A nanobody against a Pectobacterium HEAT repeat protein

The surface this nanobody covers is a stretch of helices and connecting loops on a HEAT repeat domain-containing protein from Pectobacterium. Aromatic and aliphatic side chains lie there among charged groups and exposed backbone.

The target sequence is: MKNNKEIMEKFDSLCYDEKIEFLADFQENLDLDIANFLMEVSLNRRNDDELRIEAIKVIGLYKGQYDDREIKGKLFSIVFSEDEDDEVKVYVLNTLSFLDLDGKDIELAKKIINSNEYILVREAAFSLVSNNKNIPEARDVLFSLKDDEVFGKSAQRELN

The starting nanobody is: QVQLVESGGGLVQAEGSLRLSCLVSGDIPYRYVMGWYRQAPGKQREFVARIYVLGSTNYADSVRGRFTISKDNSKKTLYLQMGSLQPEDTAVYYCKLQSFDSYWGQGTQVTVSS

Folding the sequences together gives this model.
């Protein structure tokens, strides 16, 4: 039995390449404490994007049984940051697809779809909406996009 | 690269049970999440269940307590044990594997008669 403090202390003691390896071969289901710890690794701009992206991936791929509302909010805040790299934003949006999305999350995705963001970022946000059509807000977003120059054909396809 | 083949669908009476299987082959990513989705005629595809890399699970409210997702890593197979089936569970059931990319199977029909 490992406690969260031991896991966090081990991670902090690792050098950069070892931190990458630890995250790439992560061996624990997350609880909320470890998920929040990794969220802080992802938010820390002193960390290189490679490390931040690995932490972001683990948050999604190893999600445990907890309320992810605050984690979702912090992940979206990375996408809305004006100086964040497009690749990080795409990984964040892909990672959000593993979490428990609700109508509020869909409204945030709508803002990204209708923004001036890089096309792959906007496409990743569209995928969040189209993969959650059981949420009423997602169907509304798809309907609103039916005549959109970029997403119109895709939105019509998804509504059928 | 990745191929997903569902099996185990069929016709079953209400309150009955079925077990779906999804065989994974090809260039399988080192780590991935798998799930089951379903699409009833005239409706949108909806999430049913998901199993994360180390076995944590999540279920749609409509199936919680009736369905169980599991996997056998040695057989590269995902399962959905469906119990207490109702006519509303009638749908094509799809297996999904997700890492950076998403991969879908072609689906297997489940029909629950009243």

Residues are numbered sequentially along each chain, with no antibody numbering scheme. At the start, the binder's CDR1 lies against target residues L23 to D25 and L61, CDR2 follows the stretch from L61 to Q65, and CDR3 meets K57, Y91 and F98. Every structure and every statement about binding here comes from computation, and none from experiment. Each mutant is made from the running best and compared with it.

1. What happens when R50K and S56L are made together in CDR2? Binder R50 only grazes target S97, F98 and L99, while S56 hydrogen-bonds to the backbone of target K63. Computed binding goes down sharply, and the mutant has no reliable placement on the target. Leucine cannot make the serine's hydrogen bond, which may matter, but the pair does not separate that loss from the effect of the lysine.

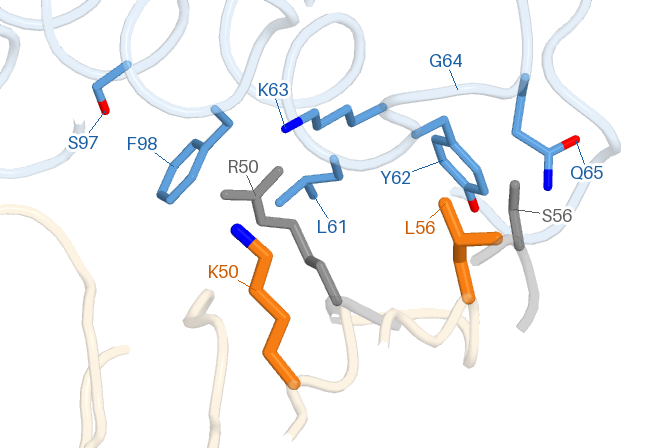
S56L and R50K near target K63, S97 and F98, with old side chains in gray, new ones in orange and target residues in blue. Only one of the repeated predictions is pictured each time, with dashes for its possible hydrogen bonds; some don't hold up in repeat predictions, and the text doesn't count them.

2. How does the pair S56D and F100V fare? Binder S56 bonds to the target's K63 backbone, and F100, in CDR3, rests against target K57 and Y91. The result is a large drop in computed binding, with the pose left uncertain. Aspartate may be a poor partner for that backbone, and valine offers much less surface than a phenyl ring. Either could be responsible.

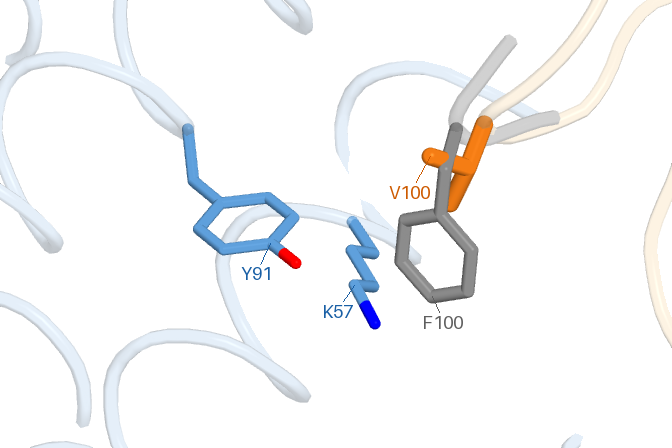
F100V beside target K57 and Y91.

3. What does R31A do in CDR1? Binder R31 hydrogen-bonds to the backbone of target L23 and A24, lies against A24, L61 and Y62, and forms a salt bridge with E54, though it also sits near the like charge of K57. Computed binding goes far down, and no dependable complex emerges. Alanine lacks both the reach and the charged tip, so the arginine's contacts apparently outweigh any repulsion from target K57.

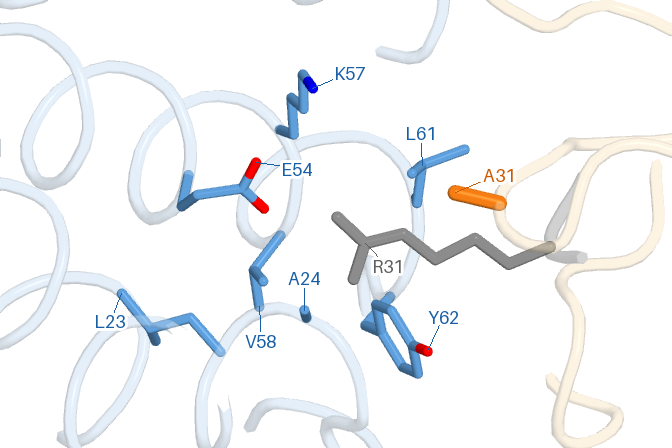
R31A overlaid on the earlier design's pose, with target L23, A24, E54, K57, L61 and Y62.

4. What follows from changing two tyrosines, with Y32R and Y52F? Binder Y32 just brushes target L61. Y52 sits against target L61, K63 and F98 and hydrogen-bonds to the F98 backbone. Computed binding goes down steeply, and the model cannot settle on a pose. The mutant loses a hydroxyl at one site and trades a ring for a charge at the other, and this result alone cannot divide the cost.

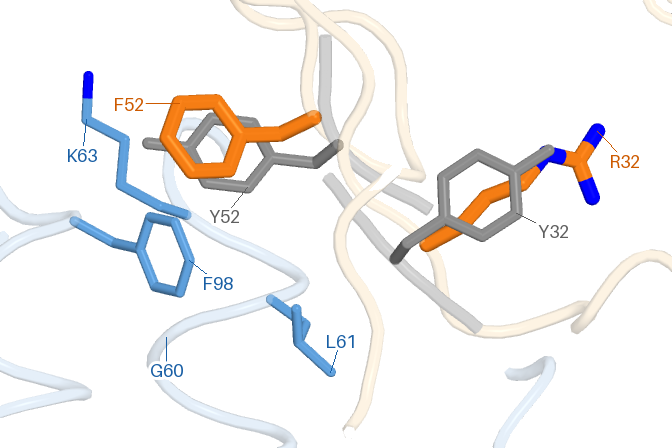
Y52F and Y32R near target L61, K63 and F98.

5. What is the effect of L54V? Binder L54, in CDR2, lies against target Q27, E28 and Y62. Computed binding goes down. The valine keeps these neighbors and adds target N29, so lost contacts do not explain the decline. Its branching close to the backbone might suit this turn of the binder less well.

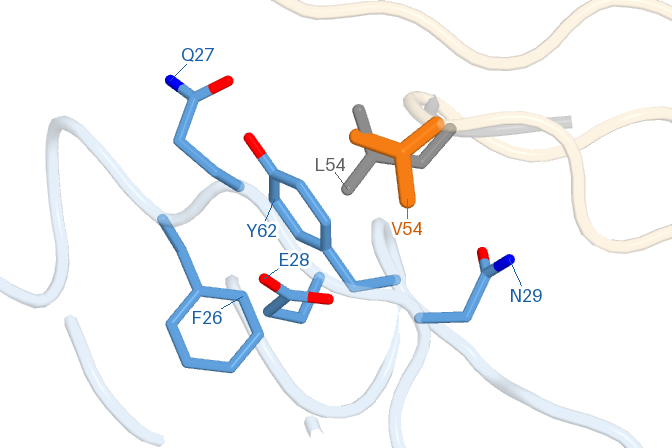
L54V beside target Q27, E28, N29 and Y62.

6. How does Y52F behave alone? It removes only the hydroxyl from the binder tyrosine that meets target L61, K63 and F98. This mutant takes computed binding down, though less than it fell with Y32R included. The ring still touches target K63 and F98, but the backbone hydrogen bond and the L61 contact are gone. The hydroxyl probably helps hold the ring in place.

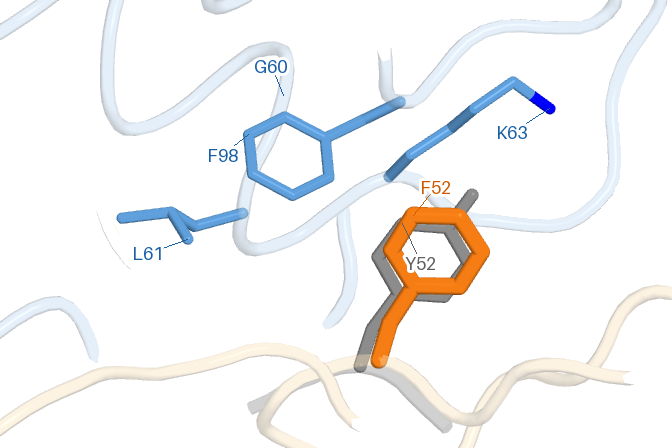
Y52F among target G60, L61, K63 and F98.

7. What comes of S99I in CDR3? Binder S99 makes only glancing contact with target F98. Down goes computed binding. The isoleucine is just as marginal a neighbor to F98, so its added hydrophobic surface finds no real partner. The contacts give no clear reason for the loss.

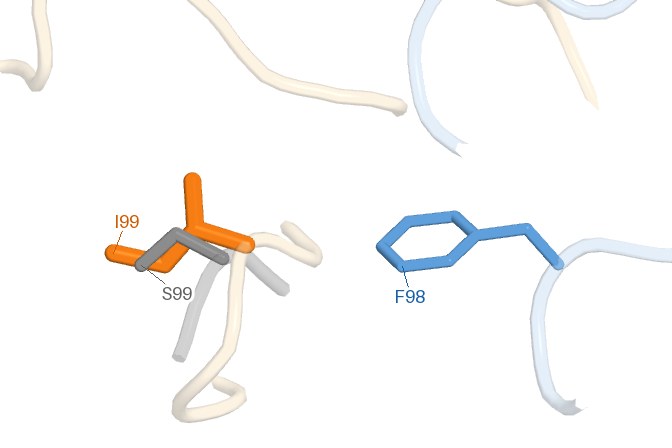
S99I near target F98.

8. What if Y52E puts an acid in CDR2? The binder's tyrosine lies on target L61, K63 and F98 and bonds to the F98 backbone. Computed binding goes down by a wide margin, and no trustworthy pose remains. Glutamate could in principle pair with target K63, but the site seems to need a ring against its nonpolar surfaces and a donor for its backbone.

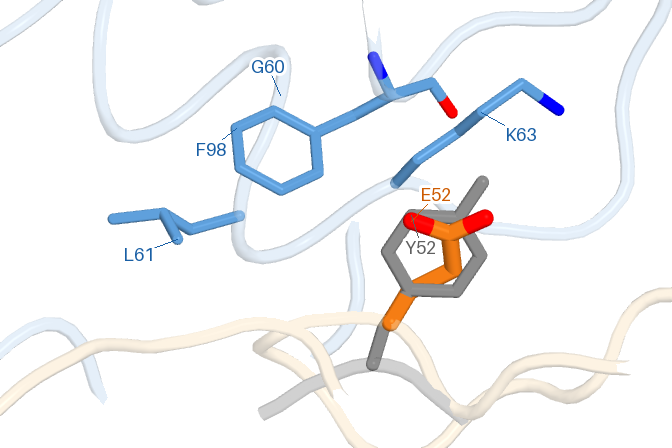
Y52E overlaid on the earlier design's pose, with target L61, K63 and F98.

9. Where do R31N and Y52F lead in combination? Binder R31 reaches target E54 and the backbone of L23 and A24, while Y52 bonds to the backbone of target F98. There is a heavy fall in computed binding, with no well-defined complex. Since Y52F alone costs less, R31N likely adds to the damage. Asparagine can form hydrogen bonds, but it is short and cannot replace a salt bridge.

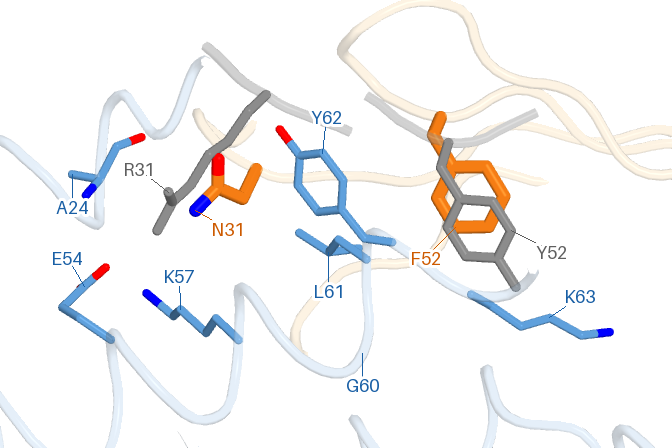
R31N and Y52F near target A24, E54, L61, Y62 and K63.

10. What does Y32D change? The binder's tyrosine has only a faint contact with target L61. Computed binding goes down greatly. The nanobody adopts a different pose, in which the backbone of its D32 hydrogen-bonds to target Y91. So small an original contact cannot account for this, and the tyrosine may instead support the shape of the binder's own loops.

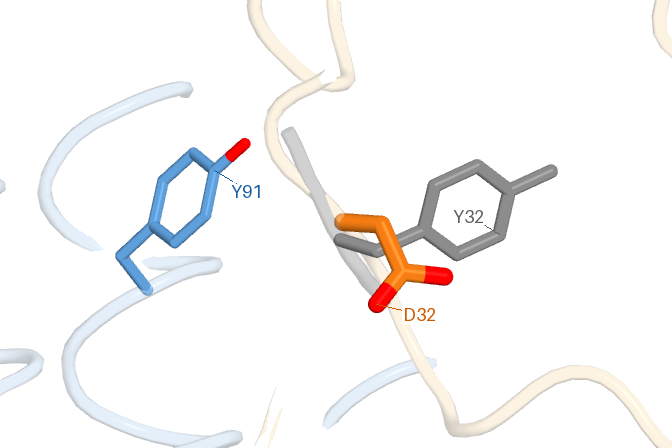
Y32D with the two binders superimposed, beside target Y91.

11. How does the mutant Y52K compare? Again the substitution replaces the binder ring that lies against target L61, K63 and F98. Computed binding goes a long way down, and the placement is unresolved. Lysine can donate hydrogen bonds, but it has no flat face and brings a positive charge near target K63. With both charges faring poorly, loss of the ring is the likely common cause.

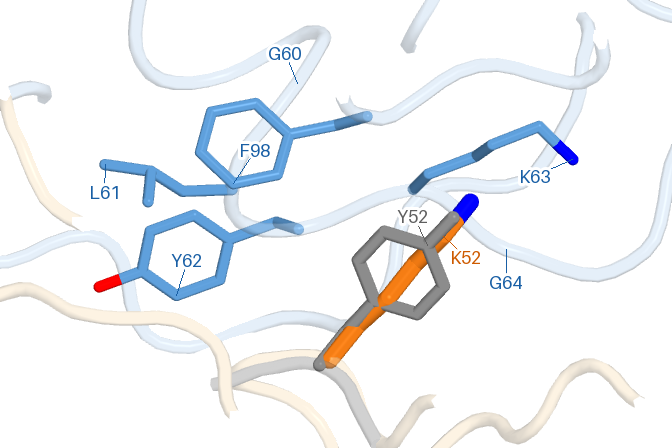
Y52K overlaid on the earlier design's pose, with target L61, Y62, K63 and F98.

12. What do V53S and S99V do together? Binder V53 makes a backbone-to-backbone hydrogen bond with target L61 and nestles against L61 and Y62, whereas S99 hardly reaches target F98. They send computed binding sharply down, leaving no credible pose. Serine would cover the nonpolar patch less well than valine, but the substitution at binder position 99 may contribute too.

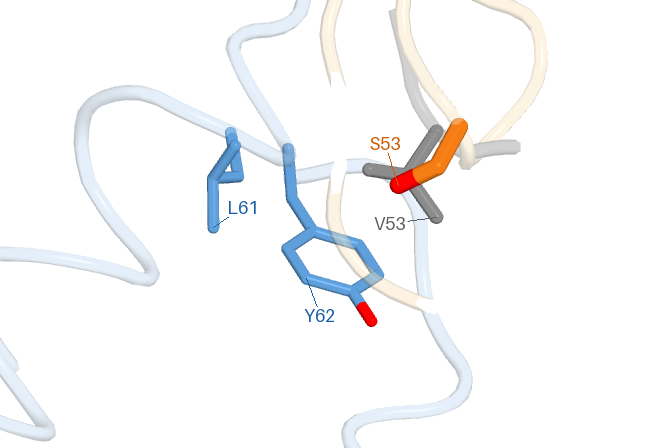
V53S overlaid on the earlier design's pose, with target L61 and Y62.

13. What happens with Y52K and L54Q in one mutant? Binder Y52 contacts target L61, K63 and F98, and L54 contacts target Q27, E28 and Y62. Computed binding again goes far down, without a settled pose. Y52K does this unaided, so little can be learned about the glutamine except that it does not compensate.

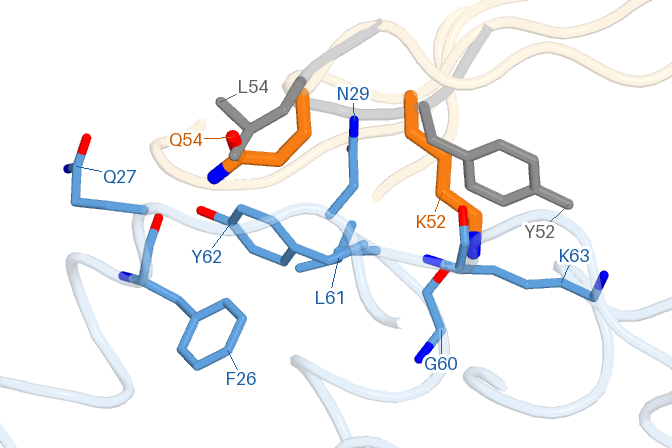
Y52K and L54Q overlaid on the earlier design's pose, with target Q27, N29, L61, Y62 and K63.

14. What is the result of S56I by itself? Binder S56 hydrogen-bonds to the main chain of target K63. The substitution brings computed binding down severely, and the complex cannot be modelled with confidence. Isoleucine is bulkier and has no hydroxyl. Together with the leucine and aspartate mutants, this suggests a place for a small, neutral, polar side chain.

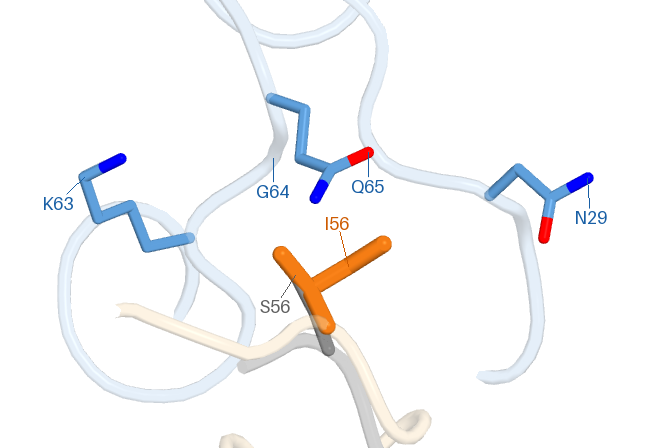
S56I near target N29, K63, G64 and Q65.

15. What difference does one added carbon make in V53I? Binder V53 fits against target L61 and Y62 while its backbone bonds to that of L61. Computed binding goes down a great deal, and no convincing pose is found. The chemistry is nearly unchanged, which points to size: extra bulk may push the two backbones apart.

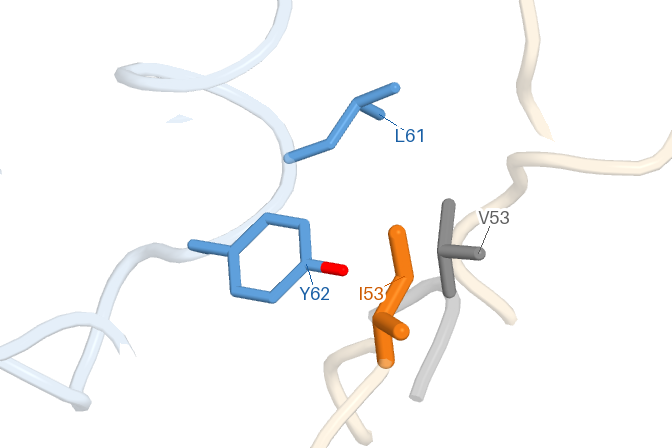
V53I beside target L61 and Y62.

16. How do L54P and N58S fare as a pair? Binder L54 touches target Q27, E28 and Y62, and N58 hydrogen-bonds to target D100. Computed binding goes up, and this mutant replaces the starting design as the running best. The proline touches only target Y62, and the serine keeps the bond to D100. Proline may steady the turn, or the shorter serine may fit its spot better, but neither substitution can be credited separately.

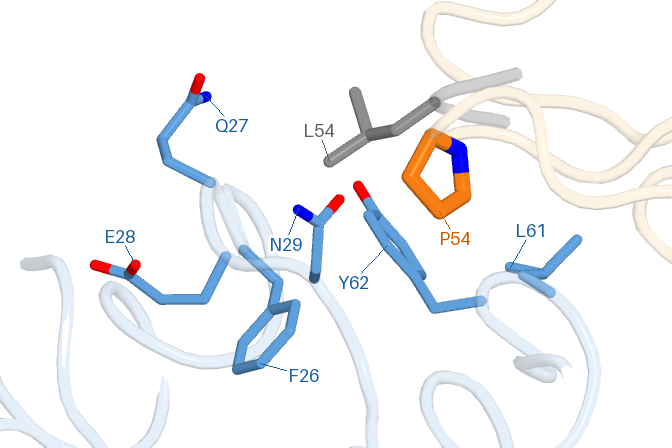
L54P near target Q27, E28, N29 and Y62.

17. What does Y32R do on this background, which carries L54P and N58S? In the starting design, binder Y32 only skims target L61. Computed binding goes steeply down. The arginine makes no consistent contact with the target. As with aspartate here, the interface contacts do not explain the size of the loss, and a structural role for the tyrosine is plausible.

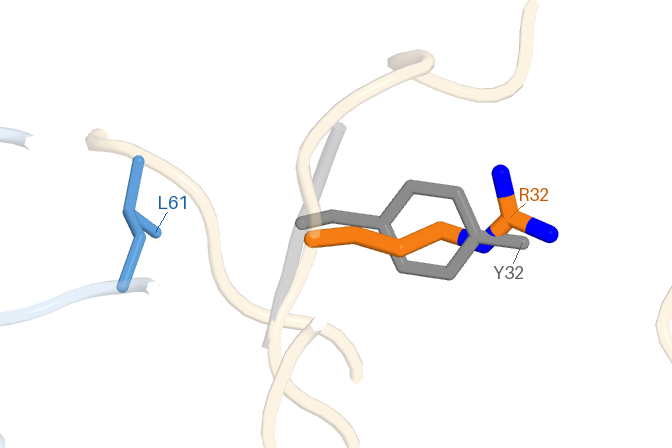
Y32R near target L61.

18. What happens when P54R changes CDR2 again? The binder's proline rests against target Y62. Computed binding goes up, making this mutant the running best. The arginine keeps the Y62 contact and adds hydrogen bonds to target N29 and the backbone of Q27, while binder Y30 now also leans on target D25. Arginine probably suits this spot because its long stem can lie on the ring while its tip reaches the polar loop.

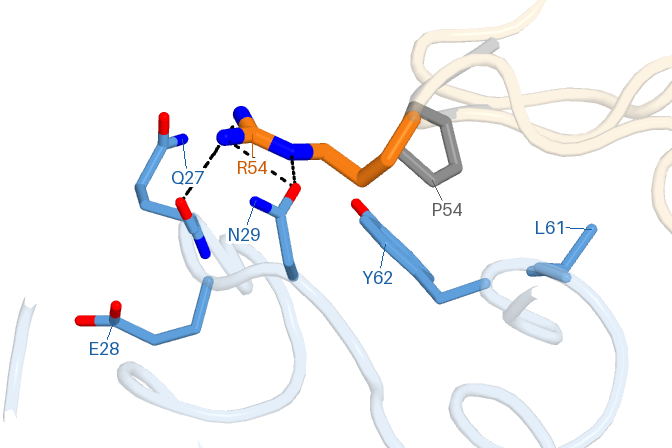
P54R among target Q27, E28, N29, L61 and Y62.

The best design overall carries L54R and N58S relative to the start. Its computed binding is far higher, and its interface is predicted with confidence.

Its sequence is: QVQLVESGGGLVQAEGSLRLSCLVSGDIPYRYVMGWYRQAPGKQREFVARIYVRGSTSYADSVRGRFTISKDNSKKTLYLQMGSLQPEDTAVYYCKLQSFDSYWGQGTQVTVSS

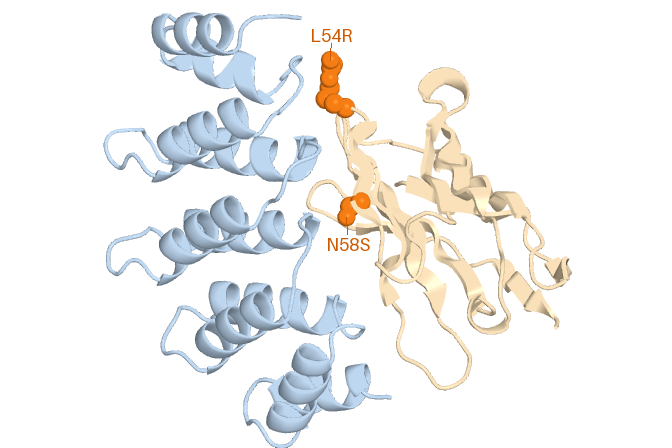
The whole final complex, with the target in pale blue, the binder in pale orange and the side chains that differ from the start as orange spheres.

What does this target want from a binder? The predictions favor a close fit around its L61, Y62 and F98, ringed by hydrogen bonds, many of them to its backbone. On the binder, they favor arginine at 31 to reach target E54 and the L23 and A24 backbone, and tyrosine at 52 to supply both a ring and a hydroxyl. Position 53 appears to need a compact valine, and 56 a small serine beside the target's K63 backbone. Arginine is the preferred residue among those tried at 54, where it spans target Y62 and the loop from Q27 to N29.

Other positions have less direct support. In the final model, binder S58 hydrogen-bonds to target D100, and R50 forms a salt bridge with D100 and bonds to the F98 backbone. Binder F100 lies against target K57, L61, Y91, N94 and F98. All three positions were changed only in pairs, so their separate contributions are uncertain.

The predictions argue against shortening binder R31, placing a charge at 32 or 52, removing the hydroxyl at 52, adding bulk at 53 or 56, and using valine at 54 or isoleucine at 99. They also favor keeping binder Y32, which shows that a residue with little target contact is not necessarily free to change.